User: A tryptophan sits in a loop at the heart of this site, with an aspartate and another tryptophan right behind it. The protein is translation initiation factor 1A from a Candidatus Lokiarchaeota archaeon.

Target: MPSRKSNKNSPHTTRRVRLPDRQDDEMFALVIEIYGGDRMLLKCEDGVTRIGIIRGKIRKRMWCRLGDIVLCIPWDWETKVKGKKEKALIVWRYTRTQVYWLENNGYLNEHLDLNNI

Starting nanobody: QVQLVESGGGSVQAGGSLRLSCAASGNTDSVELYGWFRQAPGKEREGVAALNTFADERYYADSVKGRFTVSLDNAKNTVYLQMNSLKPEDTALYYCAATLRIRGSRLNRDTIYDYWGQGTQVTVSA

Co-folded model of the target and the binder:
């Protein structure tokens, strides 16, 4: 949503920062630990910690670091019961400038801040 | 466009083993997920196992864990389902399925798979 406020007819003022496609269950997540091998630990915006796996089509061009914000899709066989670590597919990584924009526009909640981990 | 052809079904006594094969052709380099499903007479089709093609991740229904193993031979573009310790309740028509893009969060749902084989029958007698 661009939208945030009102329609000002600003056809050229801001590059679009990708937002989660909620129809595909995309959500924001914070990288809280790097395991290597394209795997990392994510704190997702729904509060759940998941093992993130980089989508194979983009793995060679994605460099994730501790504290990065990514987009992920929860990736489960079925709805999980307690006691089993969930997984997620990482589909996008934000640059620092994009994260700043997301923060300033109120898109990132308390789960997405390393100080709250 | 992906075409899938299952083989290896048949009849076996309880406790026996079978290995199903699913030969994939077409745009197989783009497949992100393969799945195995089964449908017993009078029941809904259910997910049995799945394998993603880029992160050695395998998934199984609880009813088959420890008995079934899914694997992929990239050189042959063939997905296997090794079925051990077979039980009469495993009797079903088994389907191979694939998708080029994982969508949504529940991998055991048939609606996320775009391509399907015709199925191969597995019959397990007591």
């Amino acid at each position: 949503m661009p939208s945030r406020k009102s329609n000002k007819n600003s056809p050229h003022t801001t590059r679009r920062v990708r937002l989660p496609d909620r129809q595909d269950d995309e959500m924001f997540a914070l990288v809280i630990e790097i395991y290597g091998g394209d795997r990392m630990l994510l704190k997702c915006e729904d509060g759940v910690t998941r093992i993130g796996i980089i989508r194979g089509k983009i793995r060679k061009r994605m460099w994730c670091r501790l504290g990065d914000i990514v987009l992920c899709i929860p990736w489960d066989w079925e709805t999980k019961v307690k006691g089993k670590k969930e997984k997620a597919l990482i589909v996008w990584r934000y640059t620092r400038t994009q994260v700043y924009w997301l923060e300033n526009n109120g898109y990132l909640n308390e789960h997405l801040d390393l100080n709250n981990i | 466009q992906v075409q899938l052809v299952e083989s290896g079904g048949g009849s076996v006594q309880a406790g026996g083993s079978l290995r199903l094969s699913c030969a994939a052709s077409g745009n197989t380099d783009s497949v992100e997920l393969y799945g195995w499903f089964r449908q017993a007479p009078g029941k809904e089709r259910e997910g049995v196992a799945a394998l993603n093609t880029f992160a050695d991740e395998r998934y199984y229904a609880d009813s088959v864990k420890g008995r079934f193993t899914v694997s992929l031979d990239n050189a042959k573009n063939t997905v296997y389902l090794q079925m051990n310790s077979l039980k009469p309740e495993d009797t079903a028509l088994y389907y191979c399925a694939a998708t080029l893009r994982i969508r949504g969060s529940r991998l055991n749902r048939d609606t996320i798979y775009d391509y399907w084989g015709q199925g191969t029958q597995v019959t397990v007698s007591a």

Expert: That is target W75, numbering each chain sequentially rather than by an antibody scheme. All structures and binding changes here are computed, not measured.

User: Binder CDR3 residues L100, S105 and L107 touch target K57, D25 and P74, and W75 to W77, respectively. What does L100S+S105R+L107A do to affinity?

Expert: Reduces it, in the prediction, and no reliable pose emerges. Lost tryptophan packing or a disturbed D25 hydrogen bond could be responsible, but the swaps aren't separated.

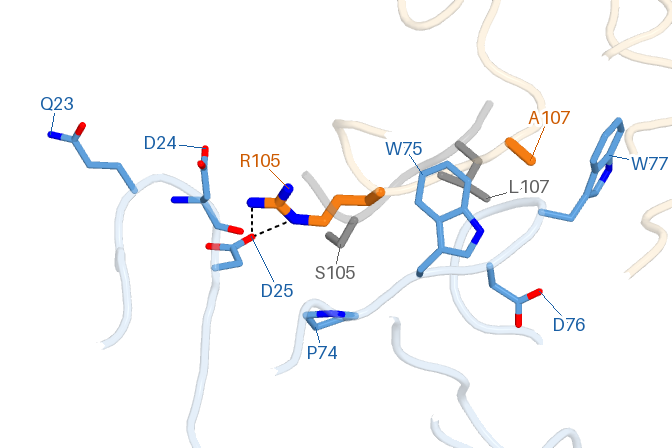
S105R and L107A near target D25 and W75 to W77, with old side chains gray, new ones orange and target residues blue. In every panel, a dashed line is a polar contact in that particular model; the description keeps to bonds found in a majority of the models.

User: Binder E57, in CDR2, forms salt bridges with target R39 and K87. What is the expected affinity change for E57K?

Expert: A decrease, with no trustworthy pose. Lysine probably repels those positive neighbors.

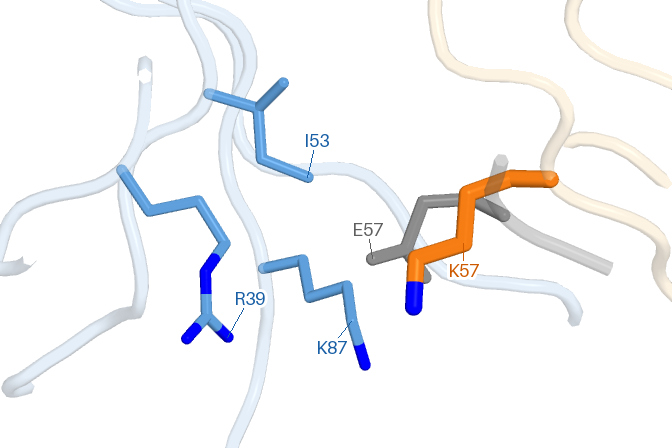
E57K beside target R39, I53 and K87.

User: Binder N52 rests on target W75, Y59 on both tryptophans, and L100's backbone bonds to target K57. Would N52D+Y59I+L100G outcompete the running best?

Expert: No, plausibly it would lose. Its placement is uncertain; removing an aromatic ring or loosening CDR3 with glycine might contribute.

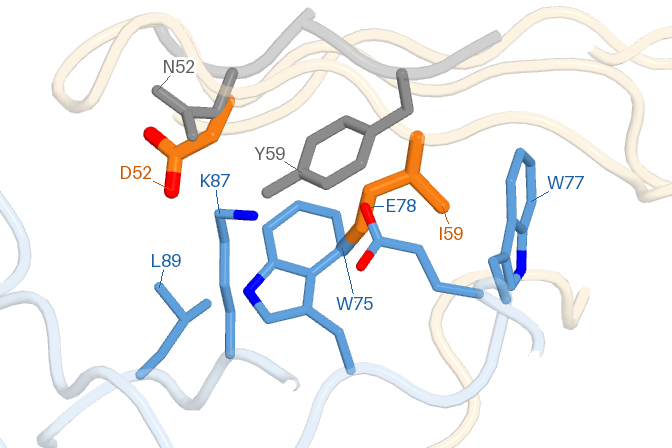
Y59I and N52D near target W75 and W77.

User: Binder R101 sits near the like-charged target R55, I102 contacts target W75 and L89, and R106 grazes target D76 to T79. So if I introduce R101Y+I102L+R106P, does binding go down?

Expert: Yes, it is predicted to drop. With no dependable pose, the contacts can't single out a cause.

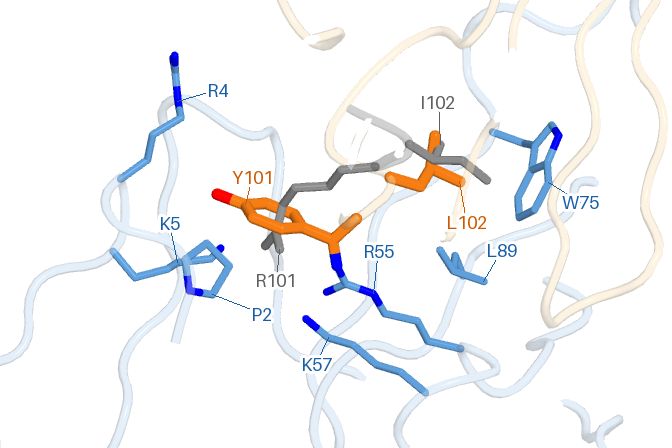
R101Y and I102L near target R55, W75 and L89.

User: Binder L107 lies against target W75 to W77, bonding backbone to backbone with D76 and W77. What does L107I do to affinity?

Expert: Leaves it about the same, as modelled. Isoleucine keeps the tryptophan packing and the D76 bond, though not the W77 bond. Similar hydrophobic bulk seems sufficient. The starting design stays the running best.

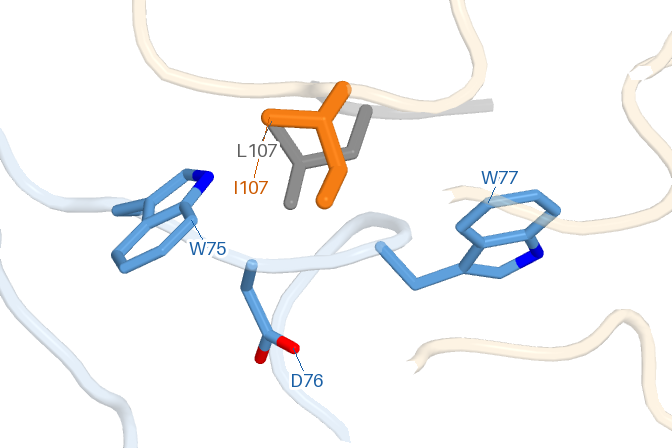
L107I against target W75, D76 and W77.

User: Binder E57 pairs with target R39 and K87, R106 skims the target's tryptophan loop, and N108 touches target W77 and E78. What change is expected for E57M+R106Y+N108I?

Expert: None to speak of, so it isn't kept. The pose shifts: methionine meets target W75, W77 and K87, while Y106 and I108 make no lasting contact. New packing may offset the lost salt bridges.

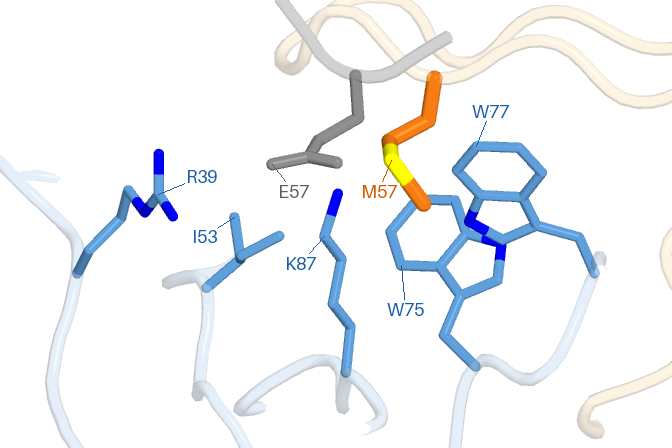
E57M among target R39, W75, W77 and K87.

User: Back to binder L107, on the target's tryptophans. Would L107T outcompete the running best?

Expert: No, it would be expected to lose, and no clear pose forms. Threonine branches like isoleucine but is smaller and polar, probably covering the rings poorly.

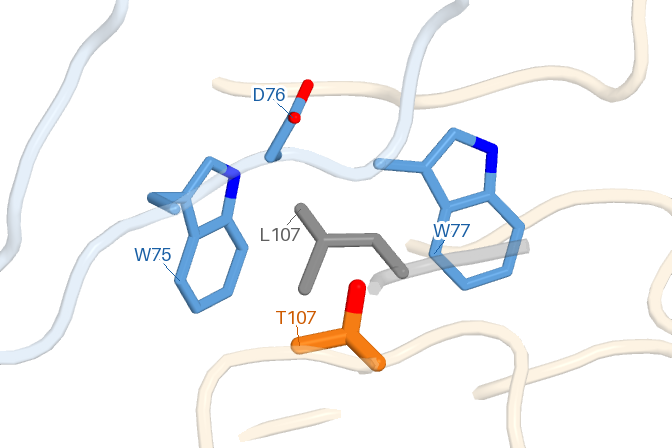
L107T beside target W75, D76 and W77.

User: Binder E32, in CDR1, makes a salt bridge with target R55; Y59 and I102 both touch target W75. If I introduce E32Y+Y59R+I102W, does binding go down?

Expert: Yes, predicted binding drops, and the pose is unresolved. Losing the charge pair or crowding W75 are possible, unseparated causes.

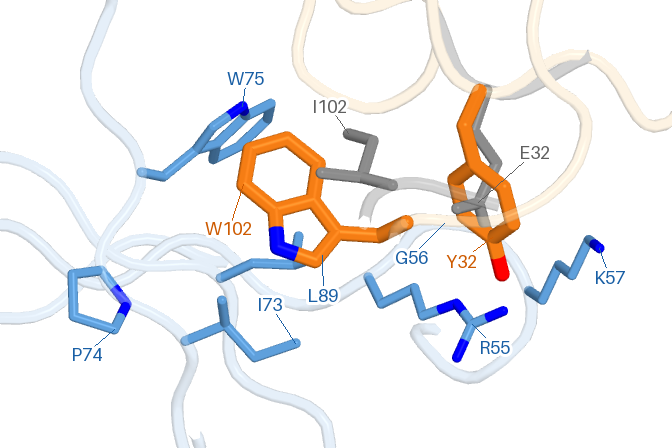
I102W and E32Y laid onto the earlier design's pose, near target R55, W75 and L89.

User: Binder R106 only brushes target D76 to T79. What does R106K do to affinity?

Expert: Raises it greatly, in the prediction, making this the running best. Lysine forms a salt bridge with target D76. Binder S30 and I102 gain backbone bonds to target K57 and R55, while L107 and N108 lose their backbone pairing with target W77. The slimmer side chain may fit D76 better and let the loop resettle.

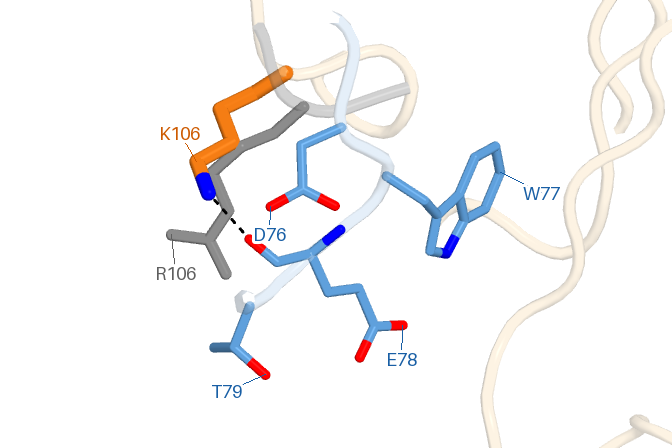
R106K beside target D76 to T79.

User: In that design, binder R103 forms a salt bridge with target D24. What change is expected for R103L?

Expert: A large decrease, without a credible pose. Leucine offers the aspartate neither charge nor hydrogen bonds, which likely matters.

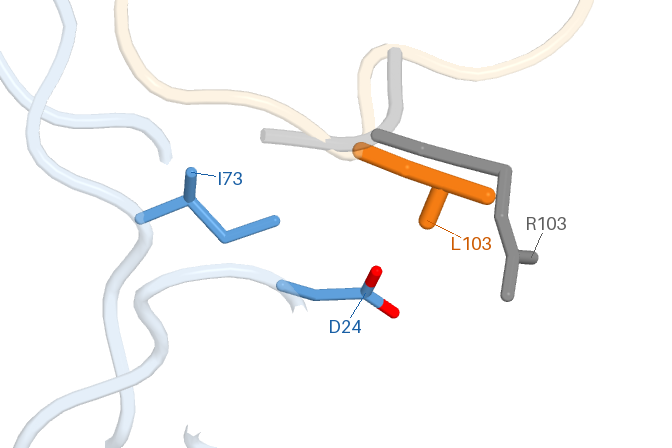
R103L near target D24 and I73.

User: Binder I102 now touches target L89 and bonds through its backbone to target R55. Would I102L outcompete the running best?

Expert: No, it is predicted to lose badly. Leucine contacts target W75 and L89, but the R55 bond disappears. Isoleucine's branching close to the backbone may hold the loop in position.

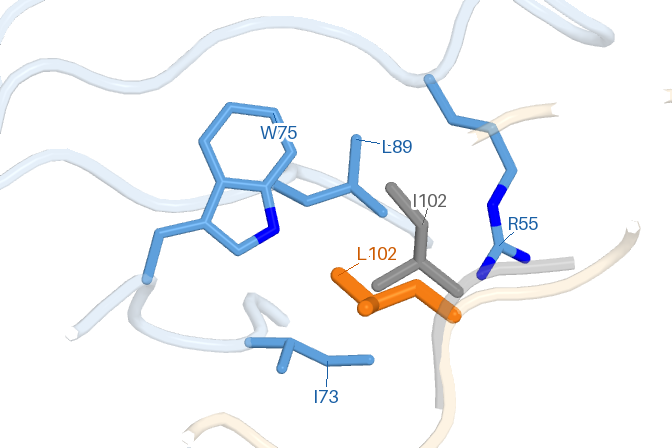
I102L among target R55, W75 and L89.

User: Binder Y59 covers the target's tryptophans, G104 bonds backbone to backbone with target D24, and N108 hydrogen-bonds to target W77. If I introduce Y59K+G104R+N108I, does binding go down?

Expert: Yes, computed binding falls steeply, leaving no convincing pose. Each swap could disturb a contact, so none takes the blame alone.

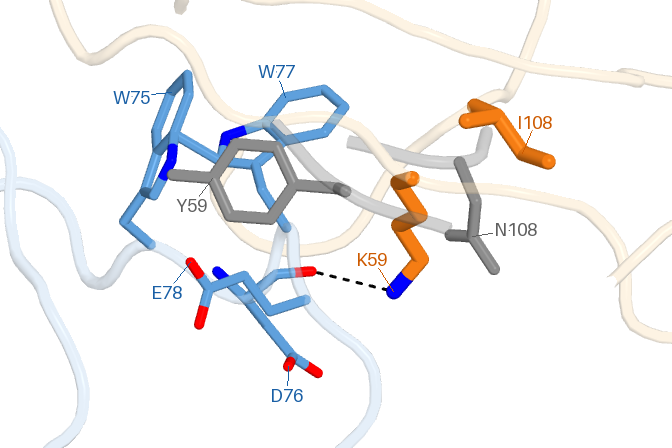
Y59K and N108I near target W75 to E78.

User: Binder R101 is near target R18 and R55, R103 pairs with target D24, and T111 has no stable contact. What does R101E+R103K+T111S do to affinity?

Expert: Raises it, as modelled, and all three swaps join R106K in the running best. E101 forms a salt bridge with target R55, K103 touches D24 without one, and S111 stays uninvolved. Turning repulsion into attraction is a likely reason, though no variant isolates it.

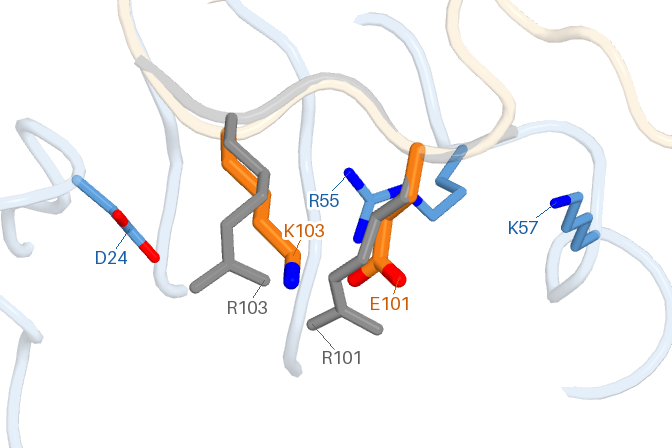
R101E and R103K near target D24, R55 and K57.

User: Binder G104 now lightly touches target D24, D25 and I73. What change is expected for G104S?

Expert: A large decrease. Serine adds little contact, and binder S105 loses its backbone bond to D25. The turn may need glycine's flexibility.

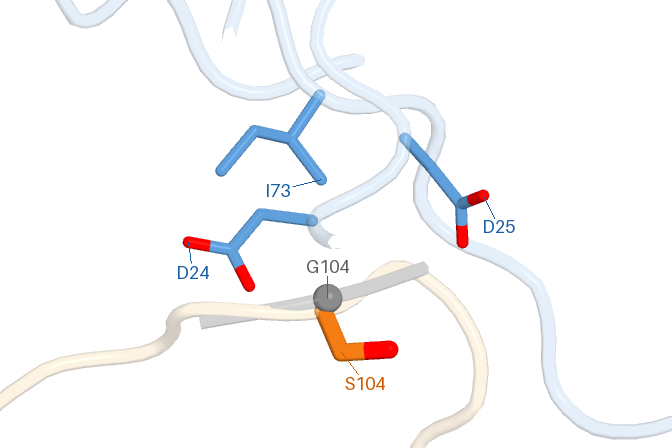
G104S near target D24, D25 and I73.

User: Binder I102 contacts target R55, W75 and L89, L107 both tryptophans, and N108 target W77. Would I102F+L107N+N108D outcompete the running best?

Expert: No, it is predicted to fall far behind, with no settled pose. That fits the earlier sensitivity at binder 102 and 107, without showing which swap matters.

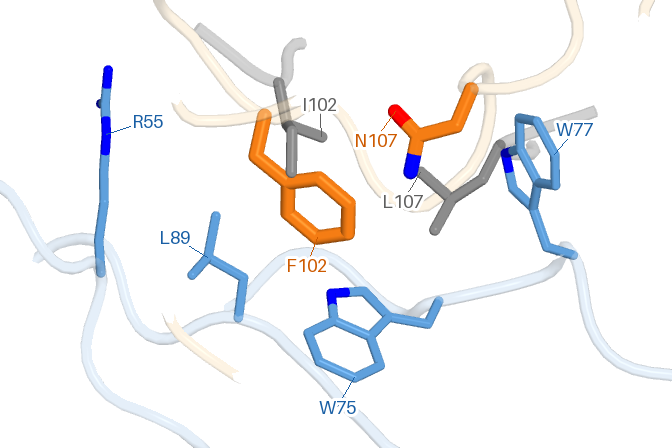
I102F and L107N near target R55, W75, W77 and L89.

User: Binder A55, in CDR2, touches target I53 and bonds through its backbone to target R39. If I introduce A55L, does binding go down?

Expert: Yes, sharply, in the prediction. Leucine still touches I53, but the R39 bond goes, and binder E57 and Y59 lose contact with target W75. Binder L107 and N108 regain backbone bonds to target W77, yet the bulk probably displaces CDR2.

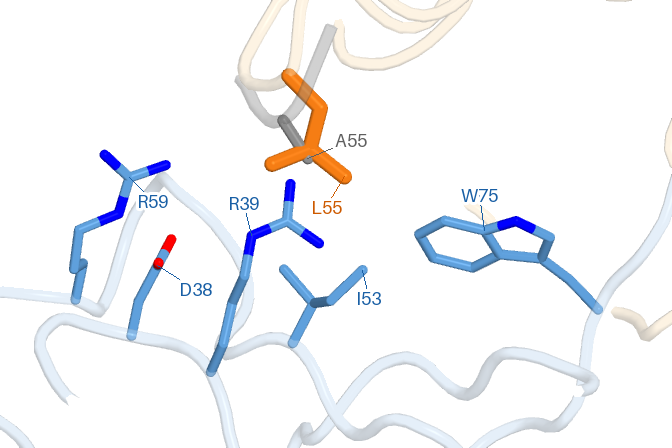
A55L near target R39, I53 and W75.

User: Which design is best overall?

Expert: R101E+R103K+R106K+T111S, predicted to bind far better than the start, with moderate confidence in its interface.

Final nanobody: QVQLVESGGGSVQAGGSLRLSCAASGNTDSVELYGWFRQAPGKEREGVAALNTFADERYYADSVKGRFTVSLDNAKNTVYLQMNSLKPEDTALYYCAATLEIKGSKLNRDSIYDYWGQGTQVTVSA

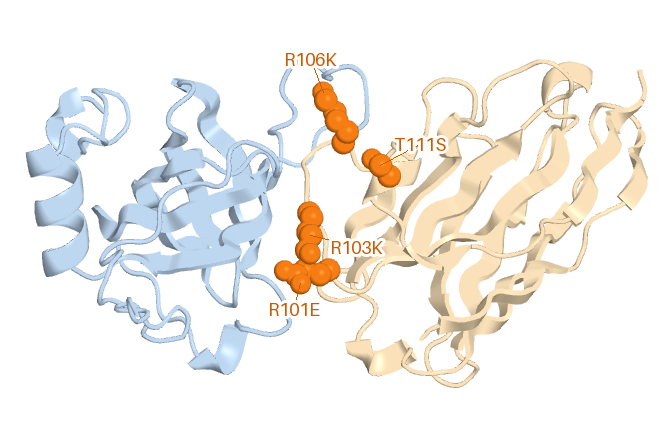
The final complex, target pale blue and binder pale orange, with side chains that differ from the start as orange spheres.

User: What does this target want from a binder?

Expert: The predictions favor hydrophobic cover for target W75, W77 and L89: isoleucine at binder 102 and leucine or isoleucine at 107, alongside F54 and Y59, neither tested alone. They favor complementary charge too: lysine at binder 106 for target D76, a positive residue at 103 near target D24, and glutamates at 32, 57 and 101 facing target R55, R39 and K87, although the evidence for 32 and 101 comes from combined swaps and 57 tolerates methionine in one combination. They favor keeping binder G104 and A55 small, and avoiding lysine at 57, leucine at 102 or 103, and a small polar side chain at 107.